The target was thioredoxin-dependent peroxiredoxin from Rhodobacterales.

Target sequence: MSNKLTVGNQFPNFKLEASNDKYITNKSFQKEITIVFIYPKNNTGGCTKECIEFSNLVQDFKIFNAEVFGLSKDPIISHKKFIEKNNLKITLISDPNLELIPAVGAWVKKMMYGKEYMGSERTTLMLYNNKITHIWRKVKVNGHAEEVLKACQSAFNKGNN

Starting minibinder sequence: QESEREQAERQVRYAREMLEMTREQLREAERRGGSAPQLERLRKNVRYLAGALQDPQERLRELQ

Here is the predicted structure of the unmutated complex.
Amino acid sequence: MSNKLTVGNQFPNFKLEASNDKYITNKSFQKEITIVFIYPKNNTGGCTKECIEFSNLVQDFKIFNAEVFGLSKDPIISHKKFIEKNNLKITLISDPNLELIPAVGAWVKKMMYGKEYMGSERTTLMLYNNKITHIWRKVKVNGHAEEVLKACQSAFNKGNN
Amino acid sequence: QESEREQAERQVRYAREMLEMTREQLREAERRGGSAPQLERLRKNVRYLAGALQDPQERLRELQ
Repeated sequence: MSNKLTVGNQFPNFKLEASNDKYITNKSFQKEITIVFIYPKNNTGGCTKECIEFSNLVQDFKIFNAEVFGLSKDPIISHKKFIEKNNLKITLISDPNLELIPAVGAWVKKMMYGKEYMGSERTTLMLYNNKITHIWRKVKVNGHAEEVLKACQSAFNKGNN
Repeated sequence: QESEREQAERQVRYAREMLEMTREQLREAERRGGSAPQLERLRKNVRYLAGALQDPQERLRELQ
């Protein structure tokens, strides 16, 4: 049976180190809206593009009372170097022991060079007050960060009702 | 290839549009006698958006 989160579920409990030298839990989310985007690995072409595109929109997300976190299994030292190299303005969460990535259904079978292996599926979750309101699975990077921003604006507007 | 100035202009526009919309929603809710939780939420969001406008406005002034 598939163990997948769905819209309406609470975000899984976690405690993980982040690139801002703090431990982050689901209780640490300070904005009404939280974006967690999961990417496979630092320093690859698609992952770098995704992080840059979200980073360029951090201030736009803030207007809609939202904060953005990236999540990968890379160690924290790799996150810090990746941020410095690309001048990223986002906080990256480190999940080297795979505590959170599988819990959100983003740890899947992949194929590389004819071999099957487990890896991170590009996934984005949007939370409104810690409750999942949107899930994007099998994300294609082009245009994705802007798509999430539009959903965030819509969620902010709905919160006014 | 959006410039820093264009980013700030977009952000000012977004914040202003949302602030105007939220203020109108608050005025309408006050006229209708909206619930206390709704009014509190709208007032909070008006304050939030007014504050969120400051940073991009300052950046835009600095880039001119």

All structures and binding effects here were computed, and would need confirming by experiment.

The first step placed T22S on the binder; predicted affinity fell sharply relative to the starting design, which remained the baseline. Thr22, on the binder's first helix, had hydrogen-bonded to the target's Asn160. With serine, the complex could not be modelled reliably. Serine keeps the hydroxyl and lacks only a methyl group, so the size of the drop went unexplained.

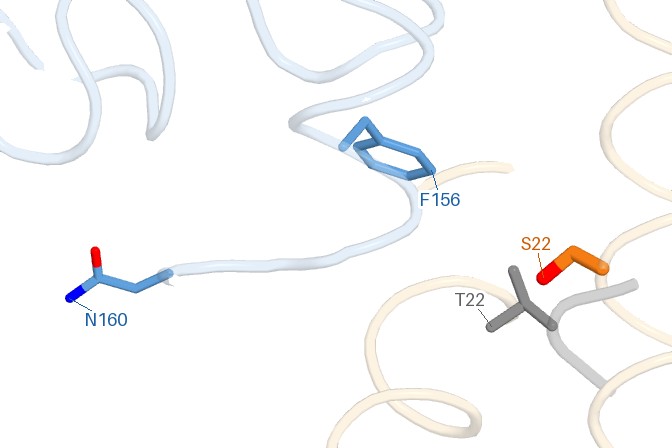
T22S near the target's Phe156 and Asn160, with the old side chain gray, the new one orange and target residues blue. Here and below, any dashes link polar atoms that lie close in one sampled model; the text goes by what most predictions agree on, which may be fewer bonds.

In the M21Q/Y48H variant, the predicted interaction was weakened, and the baseline stood. Met21 had only grazed the target's Asn157, and glutamine made no lasting contact. Tyr48, on the second helix, had hydrogen-bonded to the target's Lys62 backbone and rested against Asn65. Histidine kept both contacts, added bonds to the Ile63 and Asn65 backbones, and reached Phe156. However, the binder's Gln11 let go of the target's Asp60. Neither substitution could be blamed alone.

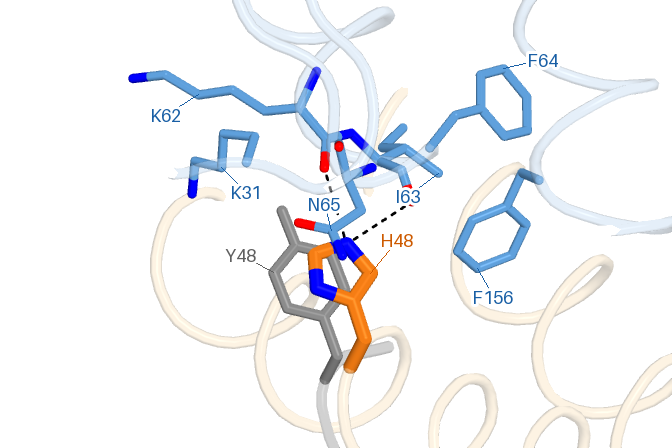
Y48H beside the target's Lys31, Lys62, Ile63, Phe64, Asn65 and Phe156.

The N45F variant was predicted to associate far less readily than the baseline and was dropped. Asn45, on the second helix, had both packed against the target's Phe156 and hydrogen-bonded to Asn160. Phenylalanine gave no trustworthy pose. Its ring cannot make that bond and may have been too bulky for the site.

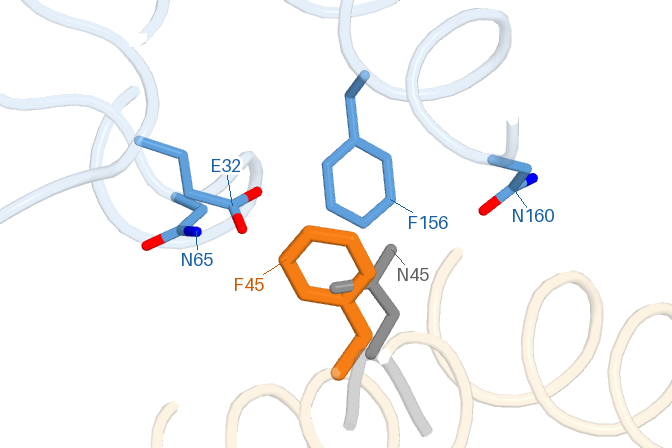
N45F among the target's Glu32, Asn65, Phe156 and Asn160.

For M18W/A52L, binding was expected to be on par with the baseline's, and the pair was not adopted. Met18 had lain against the target's Phe64, Phe156 and Asn157, whereas tryptophan met Ile63, Phe64 and Gln153. Ala52 had hardly reached the target's Ile63, while leucine packed against it and Lys62. The binder shifted, and its Arg10 and Gln11 lost their hold on the target's Asp60, perhaps cancelling any benefit from the new packing.

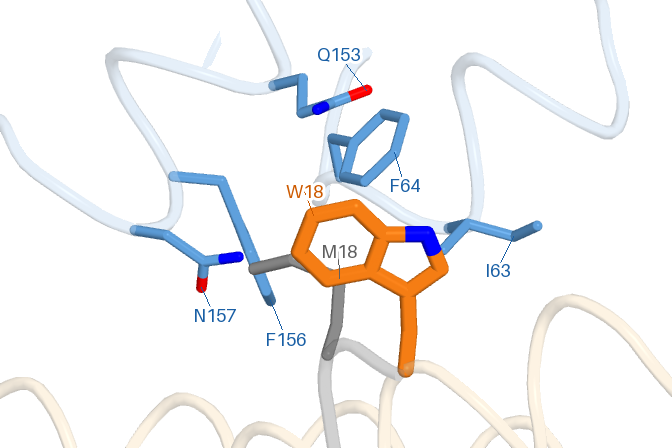
M18W with the target's Ile63, Phe64, Gln153, Phe156 and Asn157.

The next step put Y48L on the baseline; computed affinity decreased, and tyrosine stayed. Leucine still touched the target's Asn65 and reached Phe156, but it had no polar group to replace tyrosine's bond to the Lys62 backbone. The binder's Met18 also slipped off the target's Phe156 and Asn157. Greasy contact alone seemed a poor replacement for tyrosine.

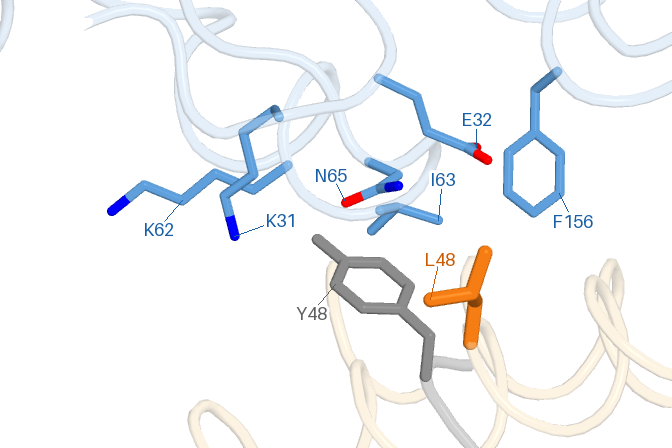
Y48L alongside the target's Lys31, Glu32, Lys62, Ile63, Asn65 and Phe156.

In the R59M variant, the modelled interaction was weakened, leaving the baseline unchanged. Arg59, late in the binder's second helix, had just brushed the target's Gln59, and methionine found no stable partner. The binder's Thr22 also lost its bond to the target's Asn160. So faint an original contact did little to explain the result.

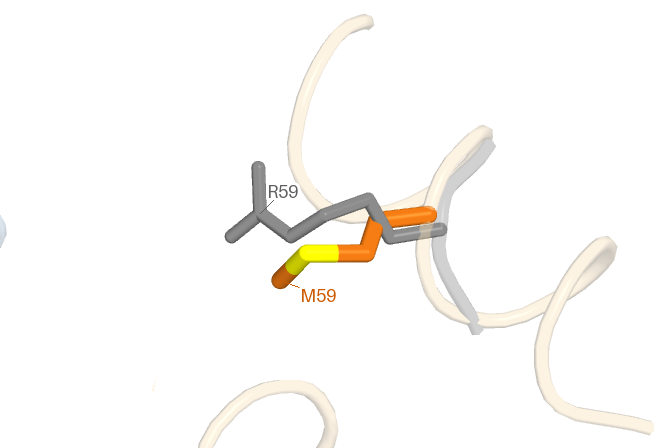
R59M, with the old binder laid onto the new pose and no target residue near enough to draw.

R59L was likewise predicted to associate less readily than the baseline and was set aside. Leucine also failed to engage the target. The binder's Arg41, Asn45 and Tyr48 gained contacts around the target's Phe156 and Lys158, while its Met18 lost Phe156 and Asn157. Both hydrophobic replacements had fared worse, suggesting that a charged residue suited this peripheral position.

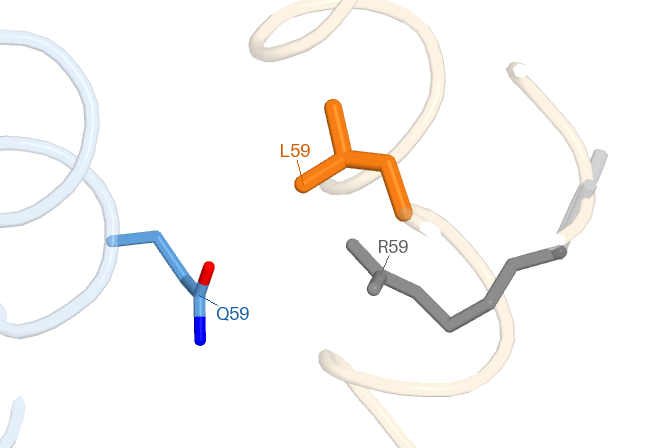
R59L near the target's Gln59, with the old binder laid onto the new pose.

For T22K, binding was expected to be weaker than the baseline's, so threonine was retained. Lysine traded the hydrogen bond to the target's Asn160 for packing against Phe156 and Asn157. The binder's Met18 lost those same two residues, and its Gln25 lost Asn160. The long side chain appeared to take over a neighbor's contacts instead of enlarging the interface.

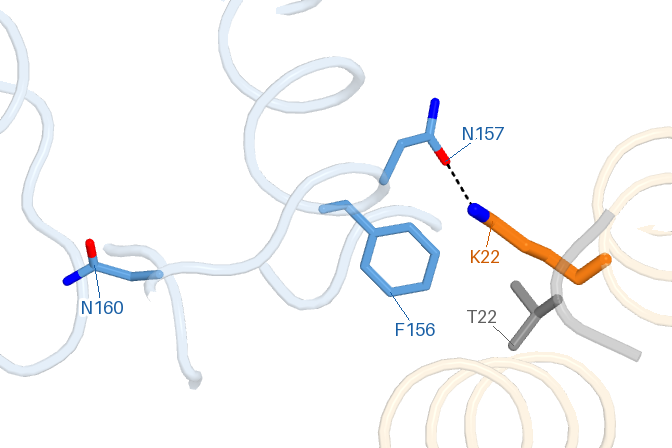
T22K next to the target's Phe156, Asn157 and Asn160.

With R41K and L49I on the binder, predicted affinity decreased, and the baseline held. Arg41 had hydrogen-bonded to the target's backbone at Gly159 and Asn161. Lysine kept the Gly159 bond, bonded to Tyr128 and formed a salt bridge with Glu32, but the binder's Lys44 lost its own bridge to Glu32. Isoleucine packed against the target's Phe156 as Leu49 had. The contacts changed more at position 41, though this step could not separate the two effects.

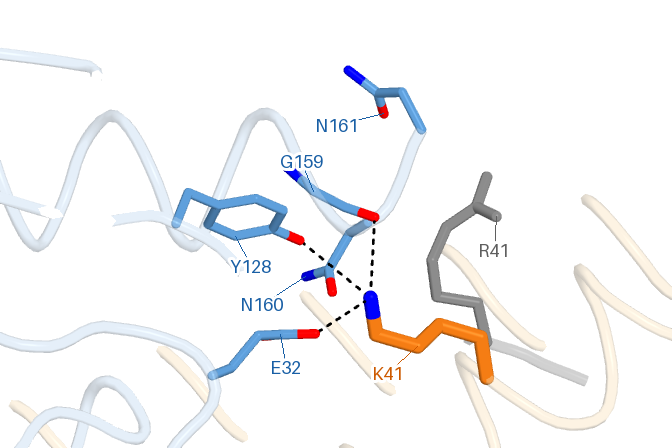
R41K with the target's Glu32, Tyr128, Gly159, Asn160 and Asn161.

In the Q7M/Y48W variant, the computed interaction was weakened, and neither substitution was kept. Methionine packed against the target's Asn56, which Gln7 had scarcely touched. Tryptophan preserved tyrosine's contacts, added a bond to the target's Ile63 backbone and leaned on Lys62, while the binder's Thr22 lost Asn160. As with histidine, extra bonds from position 48 did not guarantee a better design.

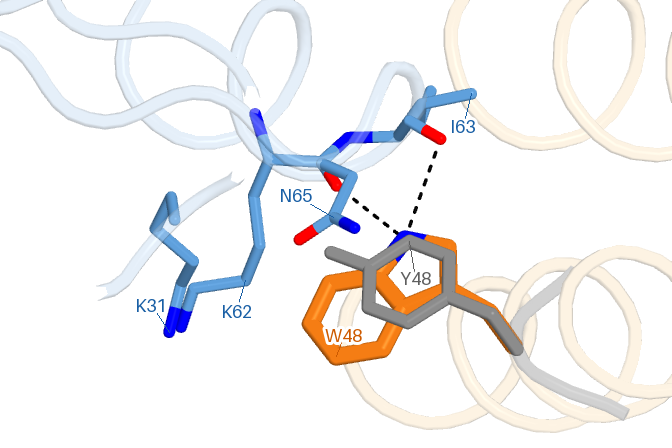
Y48W beside the target's Lys31, Lys62, Ile63 and Asn65.

The L42H/L49M variant was predicted to associate much less readily than the baseline and was discarded. The two leucines, both on the second helix, had packed against the target's Asn160 and Phe156, respectively. No dependable pose emerged after their replacement, so there were no new contacts to interpret.

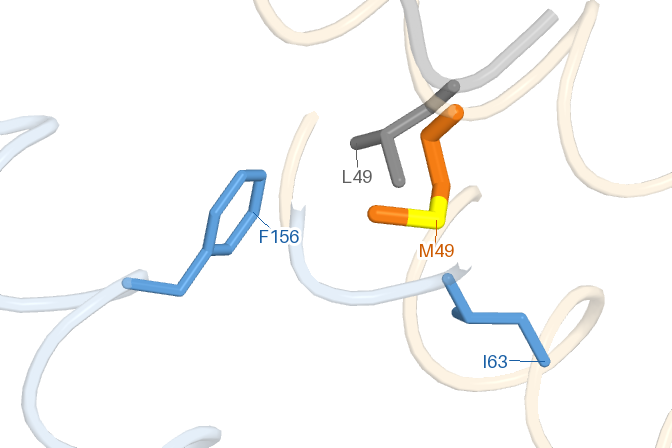
L49M, from the L42H/L49M pair, near the target's Ile63 and Phe156.

For L49M alone, binding was expected to be far weaker than the baseline's, and leucine stayed. Methionine still reached the target's Phe156, but the binder's Met18 lost that ring and its Gln11 lost Asp60. A flexible, unbranched chain may have supported the two helices less well. This substitution could thus have accounted for the preceding drop, leaving L42H's effect unknown.

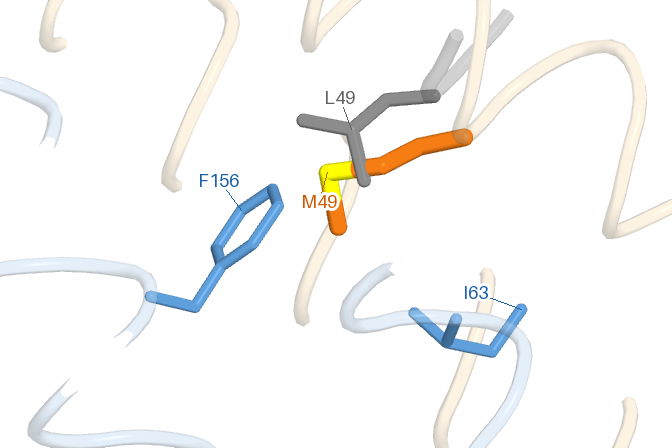
L49M on its own, with the target's Ile63 and Phe156.

The following step put P56F on the binder; predicted affinity increased, and this variant became the baseline. Pro56, on the second helix, had made no consistent contact, whereas phenylalanine packed against the target's Gln59 and Ile63. Covering this hydrophobic surface probably helped, and removing a proline may have steadied the helix. The binder's Tyr14 gained a bond to the target's Gln153. Its Thr22 lost Asn160, so that bond was evidently dispensable.

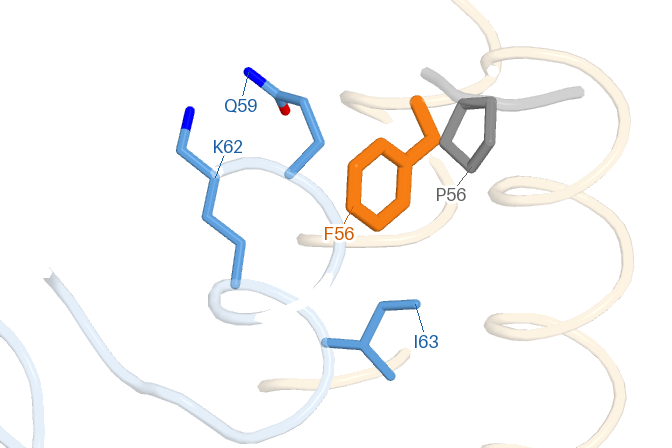
P56F with the target's Gln59, Lys62 and Ile63.

In the N45Q variant, the modelled interaction was weakened relative to the new baseline, so asparagine remained. Glutamine, longer by one methylene, stayed against the target's Phe156 but bonded to Glu32 and Asn65 instead of Asn160. The binder's Lys44 lost its salt bridge to Glu32. Together with N45F, this suggested that the site favored a short polar side chain.

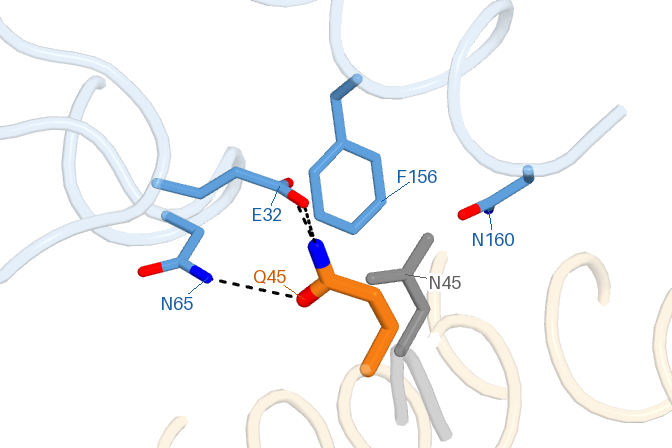
N45Q among the target's Glu32, Asn65, Phe156 and Asn160.

The Y48A variant was predicted to associate less readily than the baseline and was not carried forward. Alanine gave up the bond to the target's Lys62 backbone and the packing against Lys62 and Asn65. The binder's Tyr14 also came away from the target's Ile63 and Phe64, hinting that Tyr48 helped seat the other helix too.

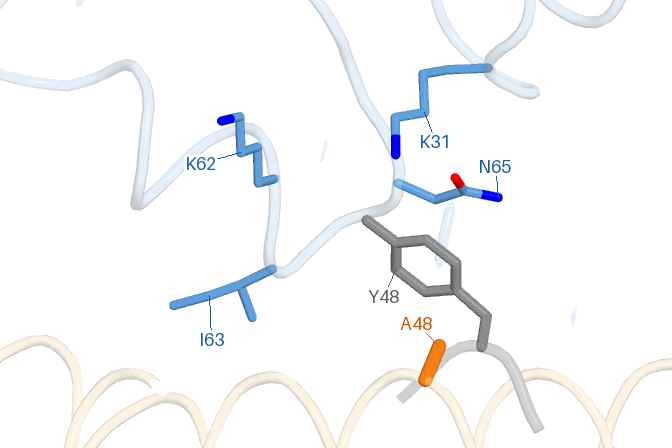
Y48A beside the target's Lys31, Lys62, Ile63 and Asn65.

For Y14R/M18Q, binding was expected to be stronger than the baseline's, and the pair formed the new baseline. On the first helix, Tyr14 had packed against the target's Ile63 and Phe64 and bonded to Gln153. Arginine kept Ile63 and formed a salt bridge with Asp60. Glutamine retained Met18's packing on the target's Phe64 and Phe156, added Ile63, and hydrogen-bonded to Gln153 and Asn157. Both side chains seemed to lay their carbon stems on the hydrophobic patch while their polar tips met its rim, though neither was tested alone.

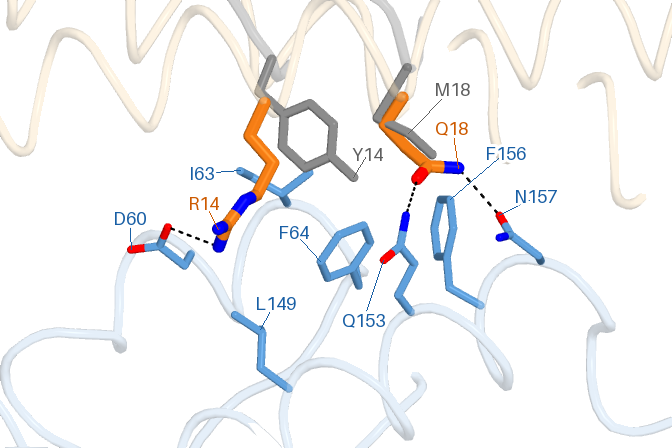
Y14R and M18Q with the target's Asp60, Ile63, Phe64, Leu149, Gln153, Phe156 and Asn157.

With Q11M and F56W on the binder, computed affinity decreased steeply, and the baseline was kept. Gln11 and Phe56 had both packed against the target's Gln59, with Phe56 also covering Ile63. The variant docked differently, with methionine against the target's Asn157 and Gly159 and tryptophan hydrogen-bonded to Asn157. Changing both residues may have removed the anchor at that end of the interface.

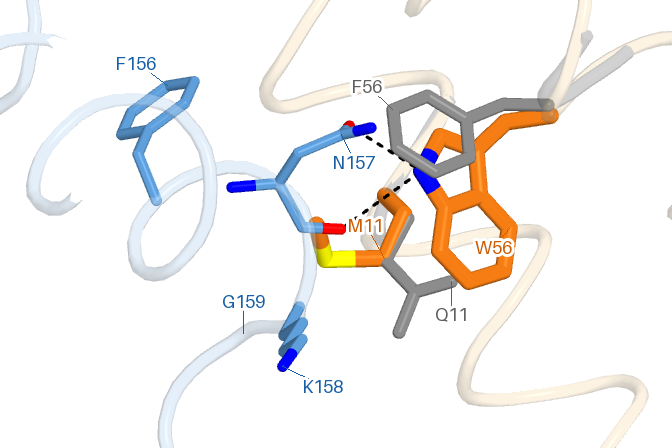
Q11M and F56W near the target's Phe156, Asn157, Lys158 and Gly159, with the old binder laid onto the new pose.

In the L49I variant, the predicted interaction was strengthened, and the substitution was kept. Leu49 had by now been touching both the target's Ile63 and Phe156, while isoleucine touched only Phe156. The binder's Gln7 and Arg10 gained hydrogen bonds to the target's Asn56, although its Lys44 lost Glu32. The gain may have reflected a subtle reseating of the helices. L49I had fared worse alongside R41K, so either that partner or the earlier baseline had mattered.

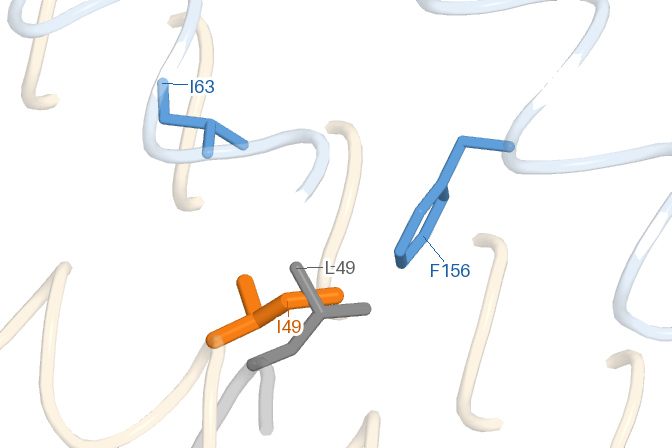
L49I near the target's Ile63 and Phe156.

This last variant was the best overall. It carried Y14R, M18Q, L49I and P56F, had a confidently modelled interface, and was predicted to bind far better than the starting design.

Final sequence: QESEREQAERQVRRAREQLEMTREQLREAERRGGSAPQLERLRKNVRYIAGALQDFQERLRELQ

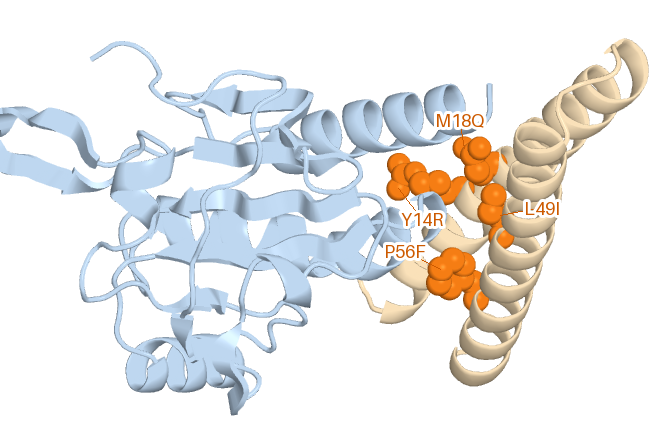
The final complex, with the target pale blue, the binder pale orange and the side chains that differ from the start as orange spheres.

Overall, the predictions favored covering the target's Ile63, Phe64 and Phe156 while pairing with the polar residues around them. On the binder, that meant phenylalanine at position 56 against the target's Gln59 and Ile63, and a branched aliphatic residue at 49 against Phe156. It also meant long, polar-tipped side chains at 14 and 18, with arginine reaching the target's Asp60 and Glu146, and glutamine reaching Gln153 and Asn157. The binder's Gln7, Arg10 and Gln11 held the target's Asn56, Gln59 and Asp60. At the other end, its Gln25, Arg41 and short Asn45 bonded to the target's Asn160, with Arg41 also bridging to Glu32. Tyr48 supplied both bulk and a bond to the target's Lys62 backbone.

The predictions disfavored serine or lysine at binder position 22, larger residues at 45, leucine or alanine at 48, methionine at 49 and hydrophobic replacements at 59. New contacts often failed to help when they came at the cost of existing ones.